# Nanobody design review: a Propionibacteriaceae serine kinase

The target is a serine kinase from Propionibacteriaceae.

Target sequence: MIPELSDHELTQALGRTPGRRERQAAGEVIWFDDDRVLLADLAVPGAGAGAVFDGLLDAAARVGHLTMVLDEPPVRAIVVDGALPGSRQAVAADGRAVLTLVLPRGFPAGAEIAAARLLADRLQ

Starting nanobody, numbered sequentially along the chain: QLQLVESGGGLVQAGGSMRLSCAASGSISNYVMGWHRQAPGKQRELVAAIFYGLTSYDDSVKGRFTISRDNTKNTVYLQMNSLKVEDTAVYYCARSDIGRPYTYYWGQGTQVTVSS

A model of the two together, with the target as the first chain:
């Protein structure tokens, strides 16, 4: 289940003001002018959130594009290169959820770190 | 077992249009879906990818190609306009697992040939 993130929280973290939002099957697409950010929970029934997060962690570590943002069990947060080319993924997980914000180009430096912290705060 | 089946390829004149389809045997909703291509003697390269509402394109096709998806049909499309001879390649549909972002499931491919 994805969290409710306010316009203020998104503006603080991402440095840009969100506009239109649209719920899709497993997530929420949020427009920042012409750019789109995806908010989603990647946990799936049967797979367990820990396995999903560990898979992301292991994949990112193998290619050398991993930033550890928070490691205060049970909550962990990272930034990785996104599965969509040119994007960054902020990811936070606790054993029940794997929250992600997928950011395209065009956000200020450090937005992905702040995004990861915002997601982690929602799990704490 | 996931199966990805491409269709819609064939022969087309330069400047023409073509639409490729990729039918998946399972859900594609939480996955990065993409089109890659491989020209003779070259490595397979990304053409376009889609993840929920986000898209990415190789510079050589930006403005000419459009990727889209229909989650209710588990199908991904590539609309190719203003085709050039250099677009000639085998086009592959791919799914990337978000928990394993560098591991791809591939279709069998469909030939696209652009003649001058």
């Amino acid at each position: 289940m994805i969290p409710e993130l306010s316009d203020h929280e998104l503006t603080q973290a991402l440095g840009r003001t969100p506009g239109r939002r649209e719920r899709q099957a497993a997530g929420e697409v949020i427009w920042f002018d012409d750019d789109r950010v995806l908010l989603a929970d990647l946990a799936v029934p049967g797979a367990g959130a820990g396995a999903v997060f560990d898979g992301l962690l292991d994949a990112a570590a193998r290619v050398g594009h991993l930033t550890m943002v928070l490691d205060e069990p049970p909550v962990r947060a990272i930034v990785v290169d996104g599965a969509l080319p040119g994007s960054r993924q902020a990811v936070a997980a606790d054993g029940r959820a794997v929250l992600t914000l997928v950011l395209p180009r065009g956000f200020p430096a450090g937005a992905e770190i702040a995004a990861a912290r915002l997601l982690a705060d929602r799990l704490q | 077992q996931l199966q990805l089946v491409e269709s819609g390829g064939g022969l087309v004149q330069a400047g023409g249009s073509m639409r490729l389809s990729c039918a998946a045997s399972g859900s594609i909703s939480n996955y990065v879906m993409g089109w890659h291509r491989q020209a003779p003697g070259k490595q397979r390269e990304l053409v376009a990818a889609i993840f929920y509402g986000l898209t990415s394109y190789d510079d050589s096709v930006k403005g000419r190609f459009t990727i889209s998806r229909d989650n209710t049909k588990n199908t991904v499309y590539l609309q190719m306009n203003s085709l050039k001879v250099e677009d000639t390649a085998v086009y592959y549909c791919a799914r990337s697992d978000i928990g394993r972002p560098y591991t791809y499931y591939w279709g069998q491919g469909t030939q696209v040939t652009v003649s001058s």

All structures and binding outcomes here are computed predictions, not measurements.

## 1. Y102W

Binder Y102, in CDR3, rests against A59 and V63 of the target. Incorporating Y102W is predicted to leave affinity about the same, so the starting design remains the parent. Tryptophan adds target A60 and D81, while binder V32 loses target A83, and these shifts may offset each other.

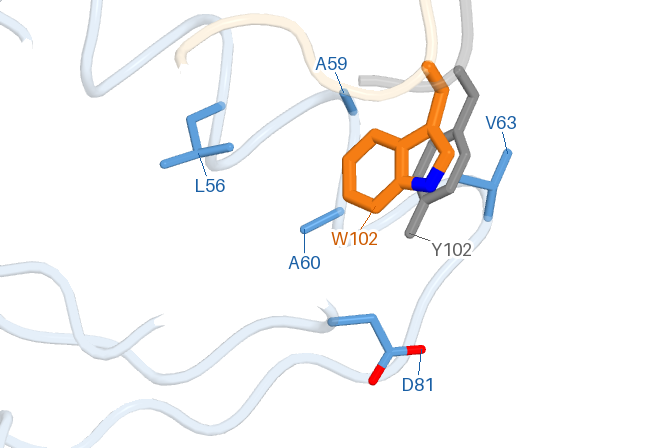
Y102W near target A59, A60, V63 and D81, with the old side chain gray, the new one orange and target residues blue. These views use one predicted model apiece and draw its polar contacts as dashes; some don't hold up in repeat predictions, and the text doesn't count them.

## 2. G53R+I98L

The backbone of binder G53, in CDR2, hydrogen bonds to target R36, and I98, in CDR3, contacts target L42. The variant is predicted to be strongly affinity-lowering. It has no reliable modelled pose. An arginine near target R36 could be repelled, but the two edits cannot be separated.

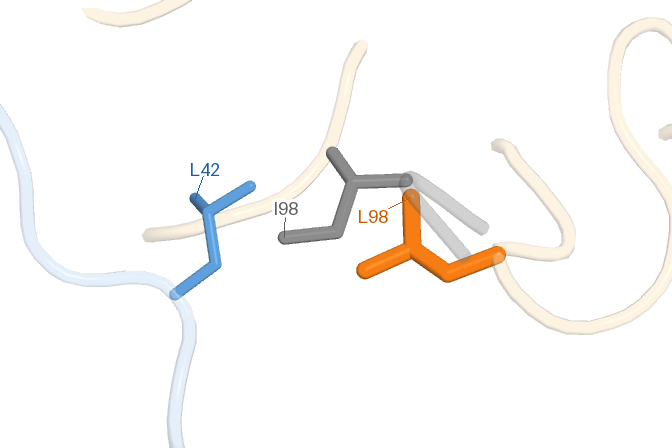
I98L overlaid on the parent's pose, beside target L42.

## 3. S56V+I98M

Binder S56, in CDR2, touches target L84 and hydrogen bonds to the backbone of target P85, while I98 meets target L42. This binder is expected to bind far less avidly than the parent. Its placement is uncertain. Losing the serine hydroxyl, the branched isoleucine or both could be responsible.

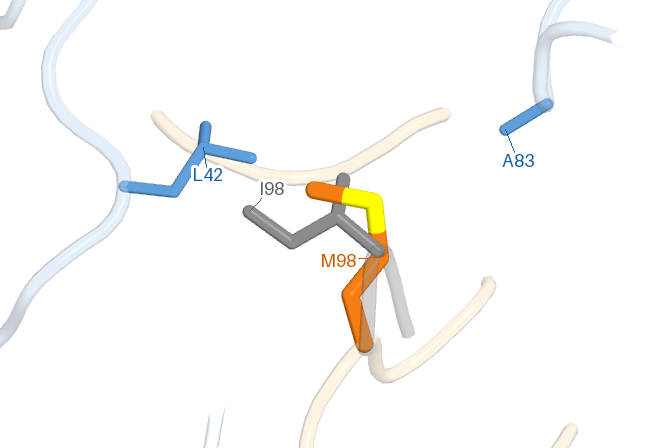
I98M overlaid on the parent's pose, near target L42 and A83.

## 4. F51I

Binder F51, in CDR2, lies against target L38 and L84. The prediction places F51I far above the parent, and the edit is carried forward. Isoleucine only grazes target L38, so its own contacts do not explain the gain. A smaller side chain may let the binder seat better: binder Y102 now hydrogen bonds to the backbone of target D81.

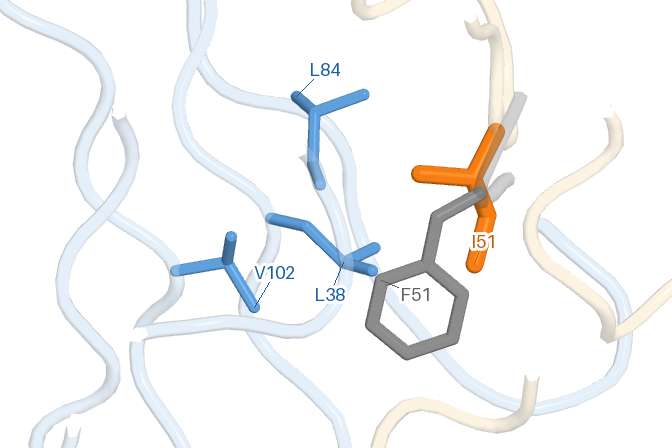
F51I with target L38, L84 and V102.

## 5. V32L

Binder V32, in CDR1, contacts the target loop at A83 and L84. The V32L change seems to hurt predicted binding badly. No dependable pose emerges. Both residues are hydrophobic, which suggests that leucine's extra length or different branching fits poorly against this loop.

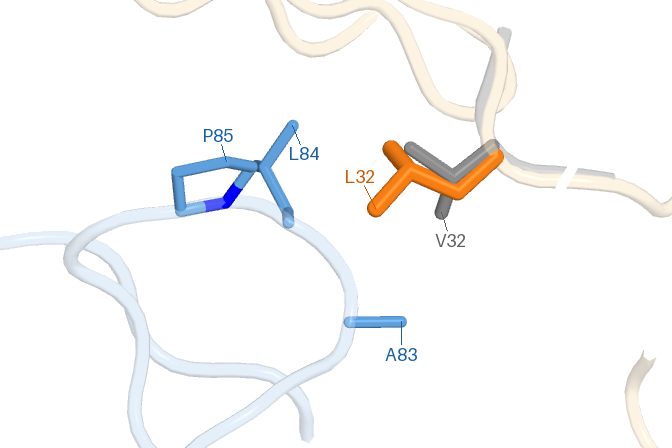
V32L overlaid on the parent's pose, by target A83, L84 and P85.

## 6. Y52F+D97S

Binder Y52, in CDR2, contacts target Q24 and L38, while D97, in CDR3, just brushes target A83. Incorporating Y52F+D97S is predicted to reduce affinity sharply. Both positions keep their contacts, and F52 adds target A26. However, binder V32, A49 and I98 lose target L84, P85 and A83, respectively. A looser hold on that loop may be the cause, through either edit.

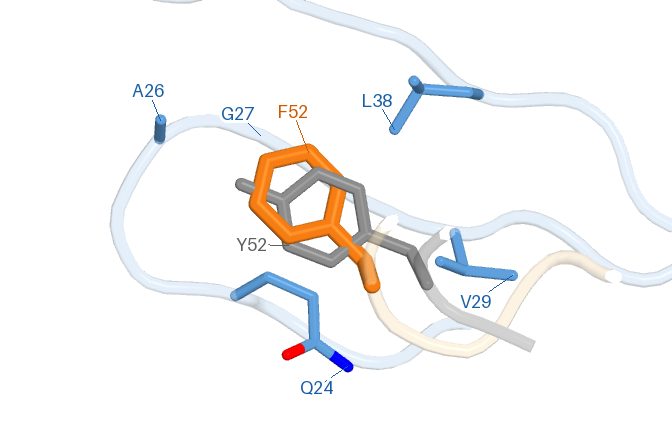
Y52F among target Q24, A26, V29 and L38.

## 7. Y102V

Binder Y102 contacts target A59, A60 and V63 and hydrogen bonds to the backbone of target D81. Y102V is classed as strongly affinity-lowering in the prediction. The variant cannot be placed reliably. Valine is probably too short to cover this surface, and its side chain cannot form the hydrogen bond.

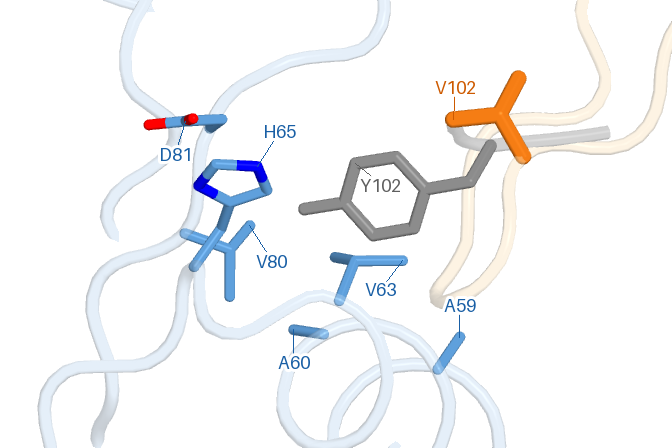
Y102V overlaid on the parent's pose, facing target A59, A60, V63 and D81.

## 8. G53E

Binder G53 offers only its backbone hydrogen bond to target R36. With G53E, the binder is expected to bind more avidly than the parent, and the edit joins F51I. Glutamate keeps the bond and adds contact with target W31, while neighbouring binder Y52 now hydrogen bonds to the backbone of target A26. These gains plausibly outweigh the like charge of nearby target E22.

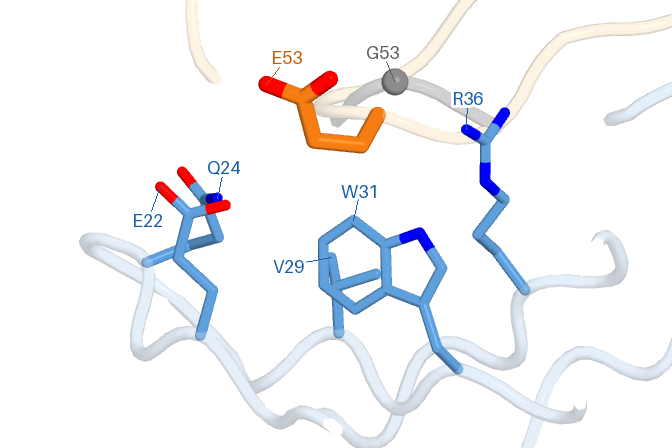
G53E with target E22, W31 and R36.

## 9. P101Y

Binder P101, in CDR3, touches target L56 and A83. The computed ranking puts P101Y far below the parent. There is no trustworthy pose to inspect. Proline may hold CDR3 in a useful shape, which the bulkier, less constrained tyrosine could disturb.

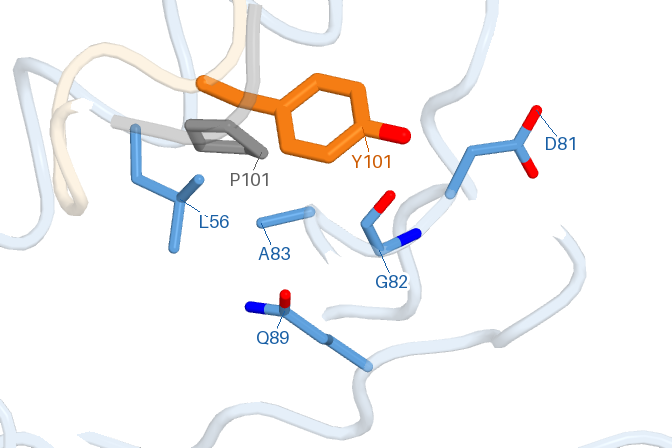
P101Y overlaid on the parent's pose, near target L56, D81 and A83.

## 10. A49Y

Binder A49, in CDR2, sits against target P85. The A49Y change appears very harmful to modelled binding. Tyrosine reaches target L84 as well as P85, and binder Y52 and E53 gain target G27 and E22, respectively. Meanwhile, binder N30, V32 and Y52 lose target A26, A83 and V29, in that order. The large ring probably displaces its neighbours, pressing E53 against a like charge.

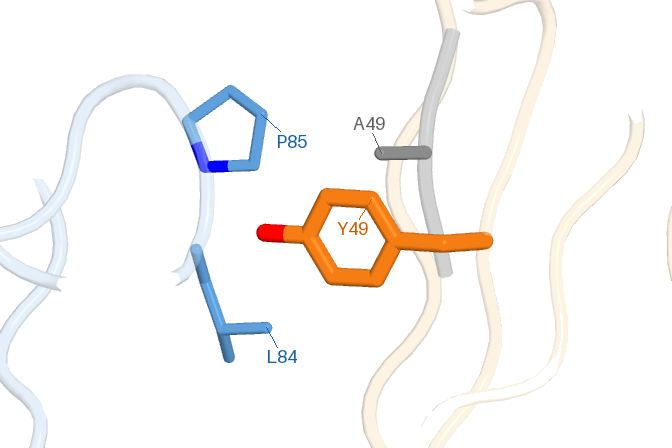
A49Y beside target L84 and P85.

## 11. Y52G+T55S

Binder Y52 contacts target Q24, V29 and L38 and hydrogen bonds to the backbone of target A26. T55, also in CDR2, skims target L84. Incorporating both edits is predicted to cut affinity steeply. The pose is unresolved. Removing the tyrosine side chain is the likelier cause, though T55S is not tested alone.

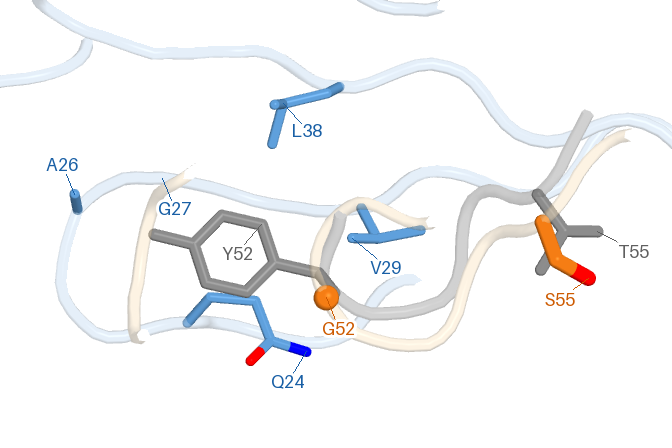
Y52G+T55S overlaid on the parent's pose, with target Q24, A26, V29 and L38.

## 12. I98F+Y102F

Binder I98 touches target L42 and A83, and its backbone hydrogen bonds to target Q89. Binder Y102 contacts target A59, A60, V63 and D81, bonding to the D81 backbone. The prediction marks this variant as strongly affinity-lowering. No clear binding arrangement results. Crowding at position 98 and the missing hydroxyl at 102 could each contribute.

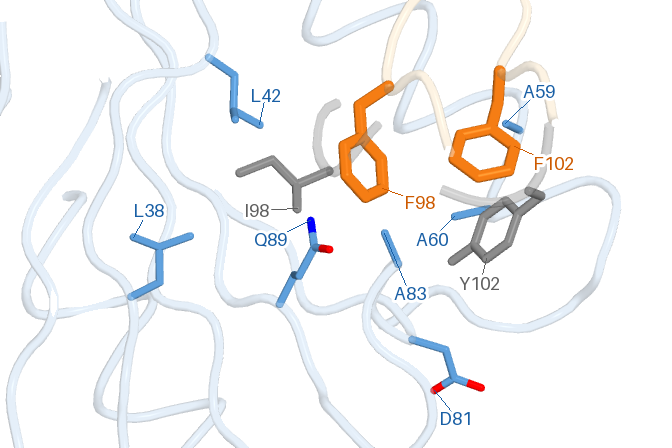
I98F+Y102F overlaid on the parent's pose, near target L42, A59, D81 and Q89.

## 13. Y102F

This edit removes only the hydroxyl of binder Y102, the residue spanning target A59, A60, V63 and D81. The binder is expected to bind far less avidly than the parent. Phenylalanine still touches target V63 and D81 but loses both alanines and the hydrogen bond, and binder Y52 loses target V29. The hydroxyl likely anchors the ring. Tryptophan, tolerated in round 1, can also donate a hydrogen bond, though its parent lacked this one.

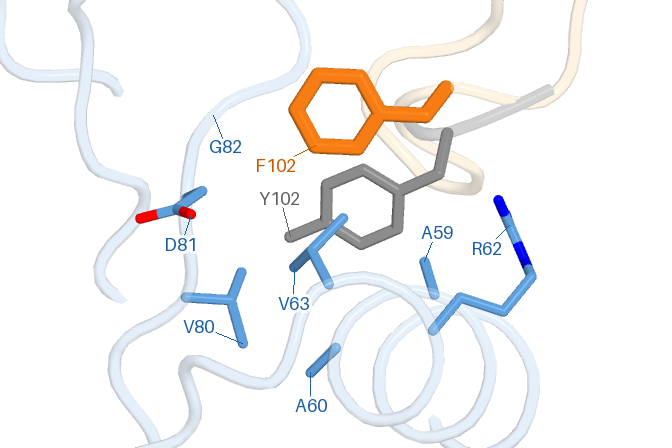
Y102F with target A59, A60, V63 and D81.

## 14. I98R+Y102R

Binder I98 and Y102 cover largely nonpolar target surface, including L42, A59 and A60, and hydrogen bond to target Q89 and D81, respectively. The calculation places the double arginine variant far below the parent. Its pose is unreliable. Burying positive charge here is probably costly, although neither edit can be singled out.

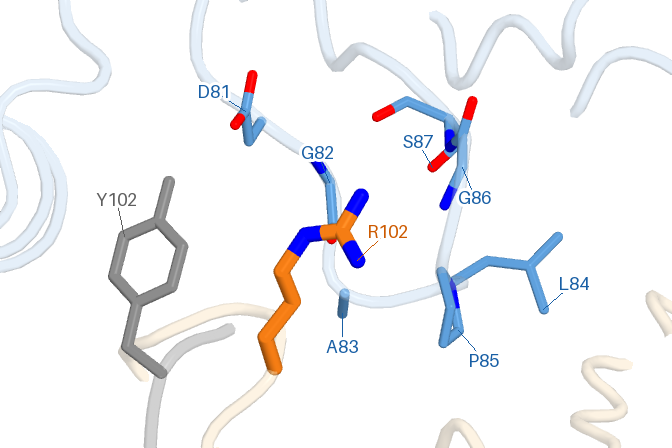
Y102R overlaid on the parent's pose, alongside target D81 through S87.

## 15. S56G+G99F

Binder S56 contacts target L84 and hydrogen bonds to the backbone of target P85. G99, in CDR3, scarcely reaches target L42 and L56. The change seems to help predicted binding, and both edits are carried forward with F51I and G53E.

F99 lies against target A40, D41, L42, V98 and T100, while G56 gives up the hydrogen bond and most of its contact. Binder D59 gains a salt bridge with target R105, I98 gains target L38, and A49 shifts from target P85 to L84. Binder N30 and V32 lose target A26 and L84, respectively. The ring's coverage of the target strands plausibly drives the gain, but no variant isolates it.

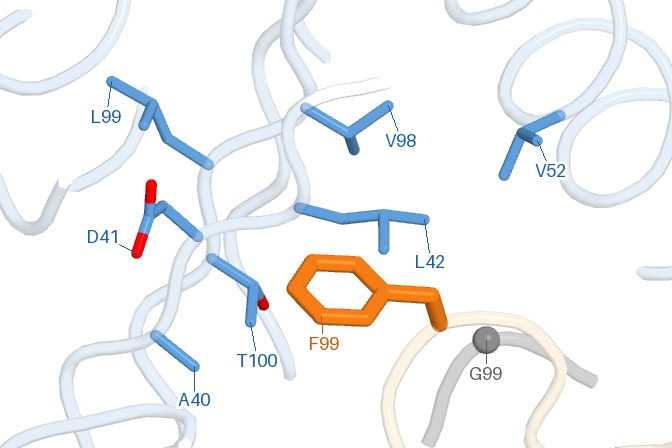
G99F with target A40, D41, L42, V98 and T100.

## 16. I98E

Binder I98 now contacts target L38 and V102, retaining its backbone bond to target Q89. Incorporating I98E is predicted to reduce affinity greatly. No credible pose is found. A carboxylate would probably shed water between these hydrophobic residues without finding a compensating partner.

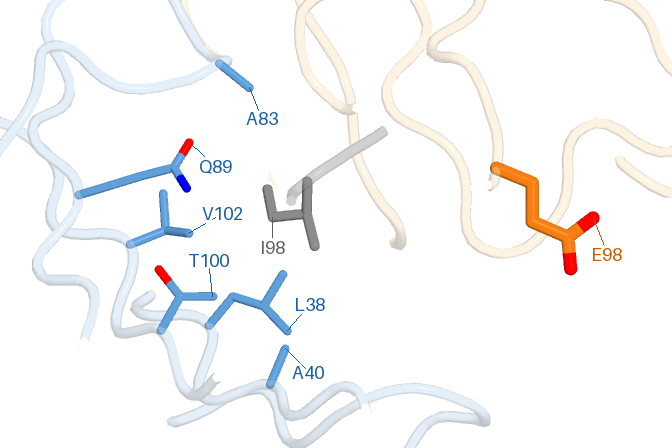
I98E overlaid on the parent's pose, near target L38, Q89 and V102.

## 17. P101Y

Binder P101 still touches target L56 and A83, now in a parent carrying G56 and F99. Here P101Y is predicted to be affinity-lowering, by a smaller margin than in round 9. Tyrosine contacts target L56, A59, A60 and V63, but binder F99 trades target A40, D41 and T100 for L56, Q89 and V91. This supports the idea that proline helps position the rest of CDR3.

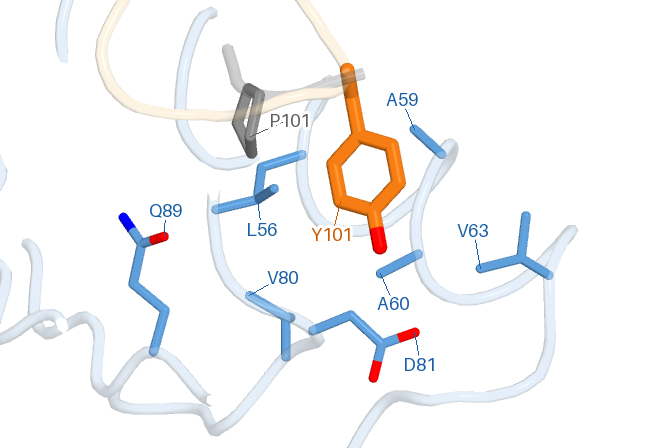
P101Y against target L56, A59, A60 and V63.

## 18. N30L+E53H

Binder N30, in CDR1, lightly touches target A25. Binder E53 contacts target W31 near E22, with its backbone bonded to target R36. This binder is expected to bind much less avidly than the parent. Without a dependable pose, contacts cannot explain the drop, and either edit could cause it.

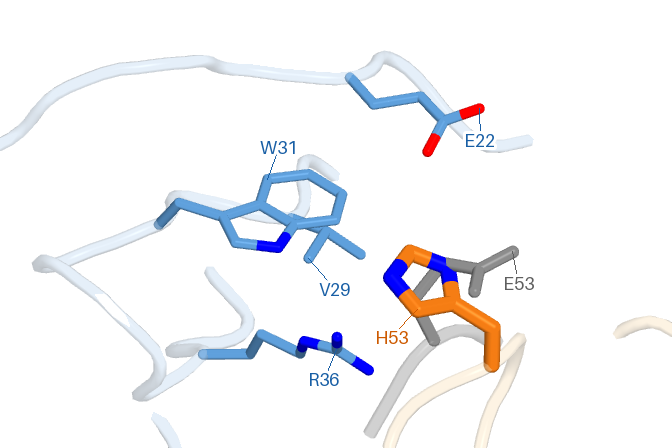
E53H overlaid on the parent's pose, with target E22, W31 and R36.

## 19. Y52F+F99V

Binder Y52 contacts target Q24, V29 and L38 and bonds to the backbone of target A26, while F99 covers target A40, D41, L42, V98 and T100. The prediction ranks the pair far below the parent.

F52 touches target Q24, A26 and L38 without the hydrogen bond, and V99 reaches only target L42 and V52. Binder I98 moves from target L38 to L42, and Y102 loses target L56. Both the lost bond and the reduced strand coverage may matter.

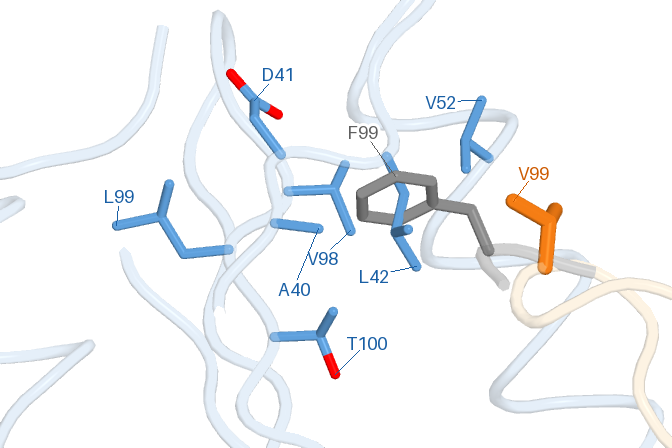
F99V with target A40, L42, V52, V98 and T100.

## The final design and what the target favors

The best design is the round 15 variant, F51I+G53E+S56G+G99F. Its predicted binding is far better than that of the starting design, and its interface is modelled with confidence.

Final sequence: QLQLVESGGGLVQAGGSMRLSCAASGSISNYVMGWHRQAPGKQRELVAAIIYELTGYDDSVKGRFTISRDNTKNTVYLQMNSLKVEDTAVYYCARSDIFRPYTYYWGQGTQVTVSS

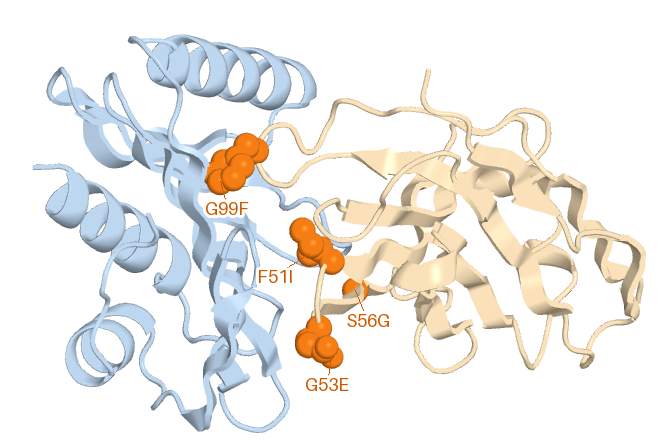
The final complex, with the target pale blue, the binder pale orange and side chains that differ from the start as orange spheres.

In CDR3, the predictions favor hydrophobic side chains of particular shapes. Binder I98 meets target L38 and V102, F99 covers the strands around target L42 and T100, and P101 sits against target L56 and A83. Position 102 appears to need a ring with a hydrogen-bond donor, linking the target helix at A59 and A60 to the D81 backbone.

In CDR2, they favor isoleucine over phenylalanine at 51 and glutamate over glycine at 53, beside target W31. Binder Y52 supplies a ring and a bond to the target A26 backbone, although it is only ever edited in pairs, as are positions 56, 98 and 99. Binder L54 makes broad contact around target L38, and framework L46 and D59 meet target P85 and R105, but these three are untested.

The predictions argue against extra bulk at binder 32, 49 and 51, near the target's A83 to P85 loop. They also disfavor charge at 98, tyrosine at 101 and removing the hydroxyl of Y102. Added contacts appear useful only when the neighbouring anchors stay well seated.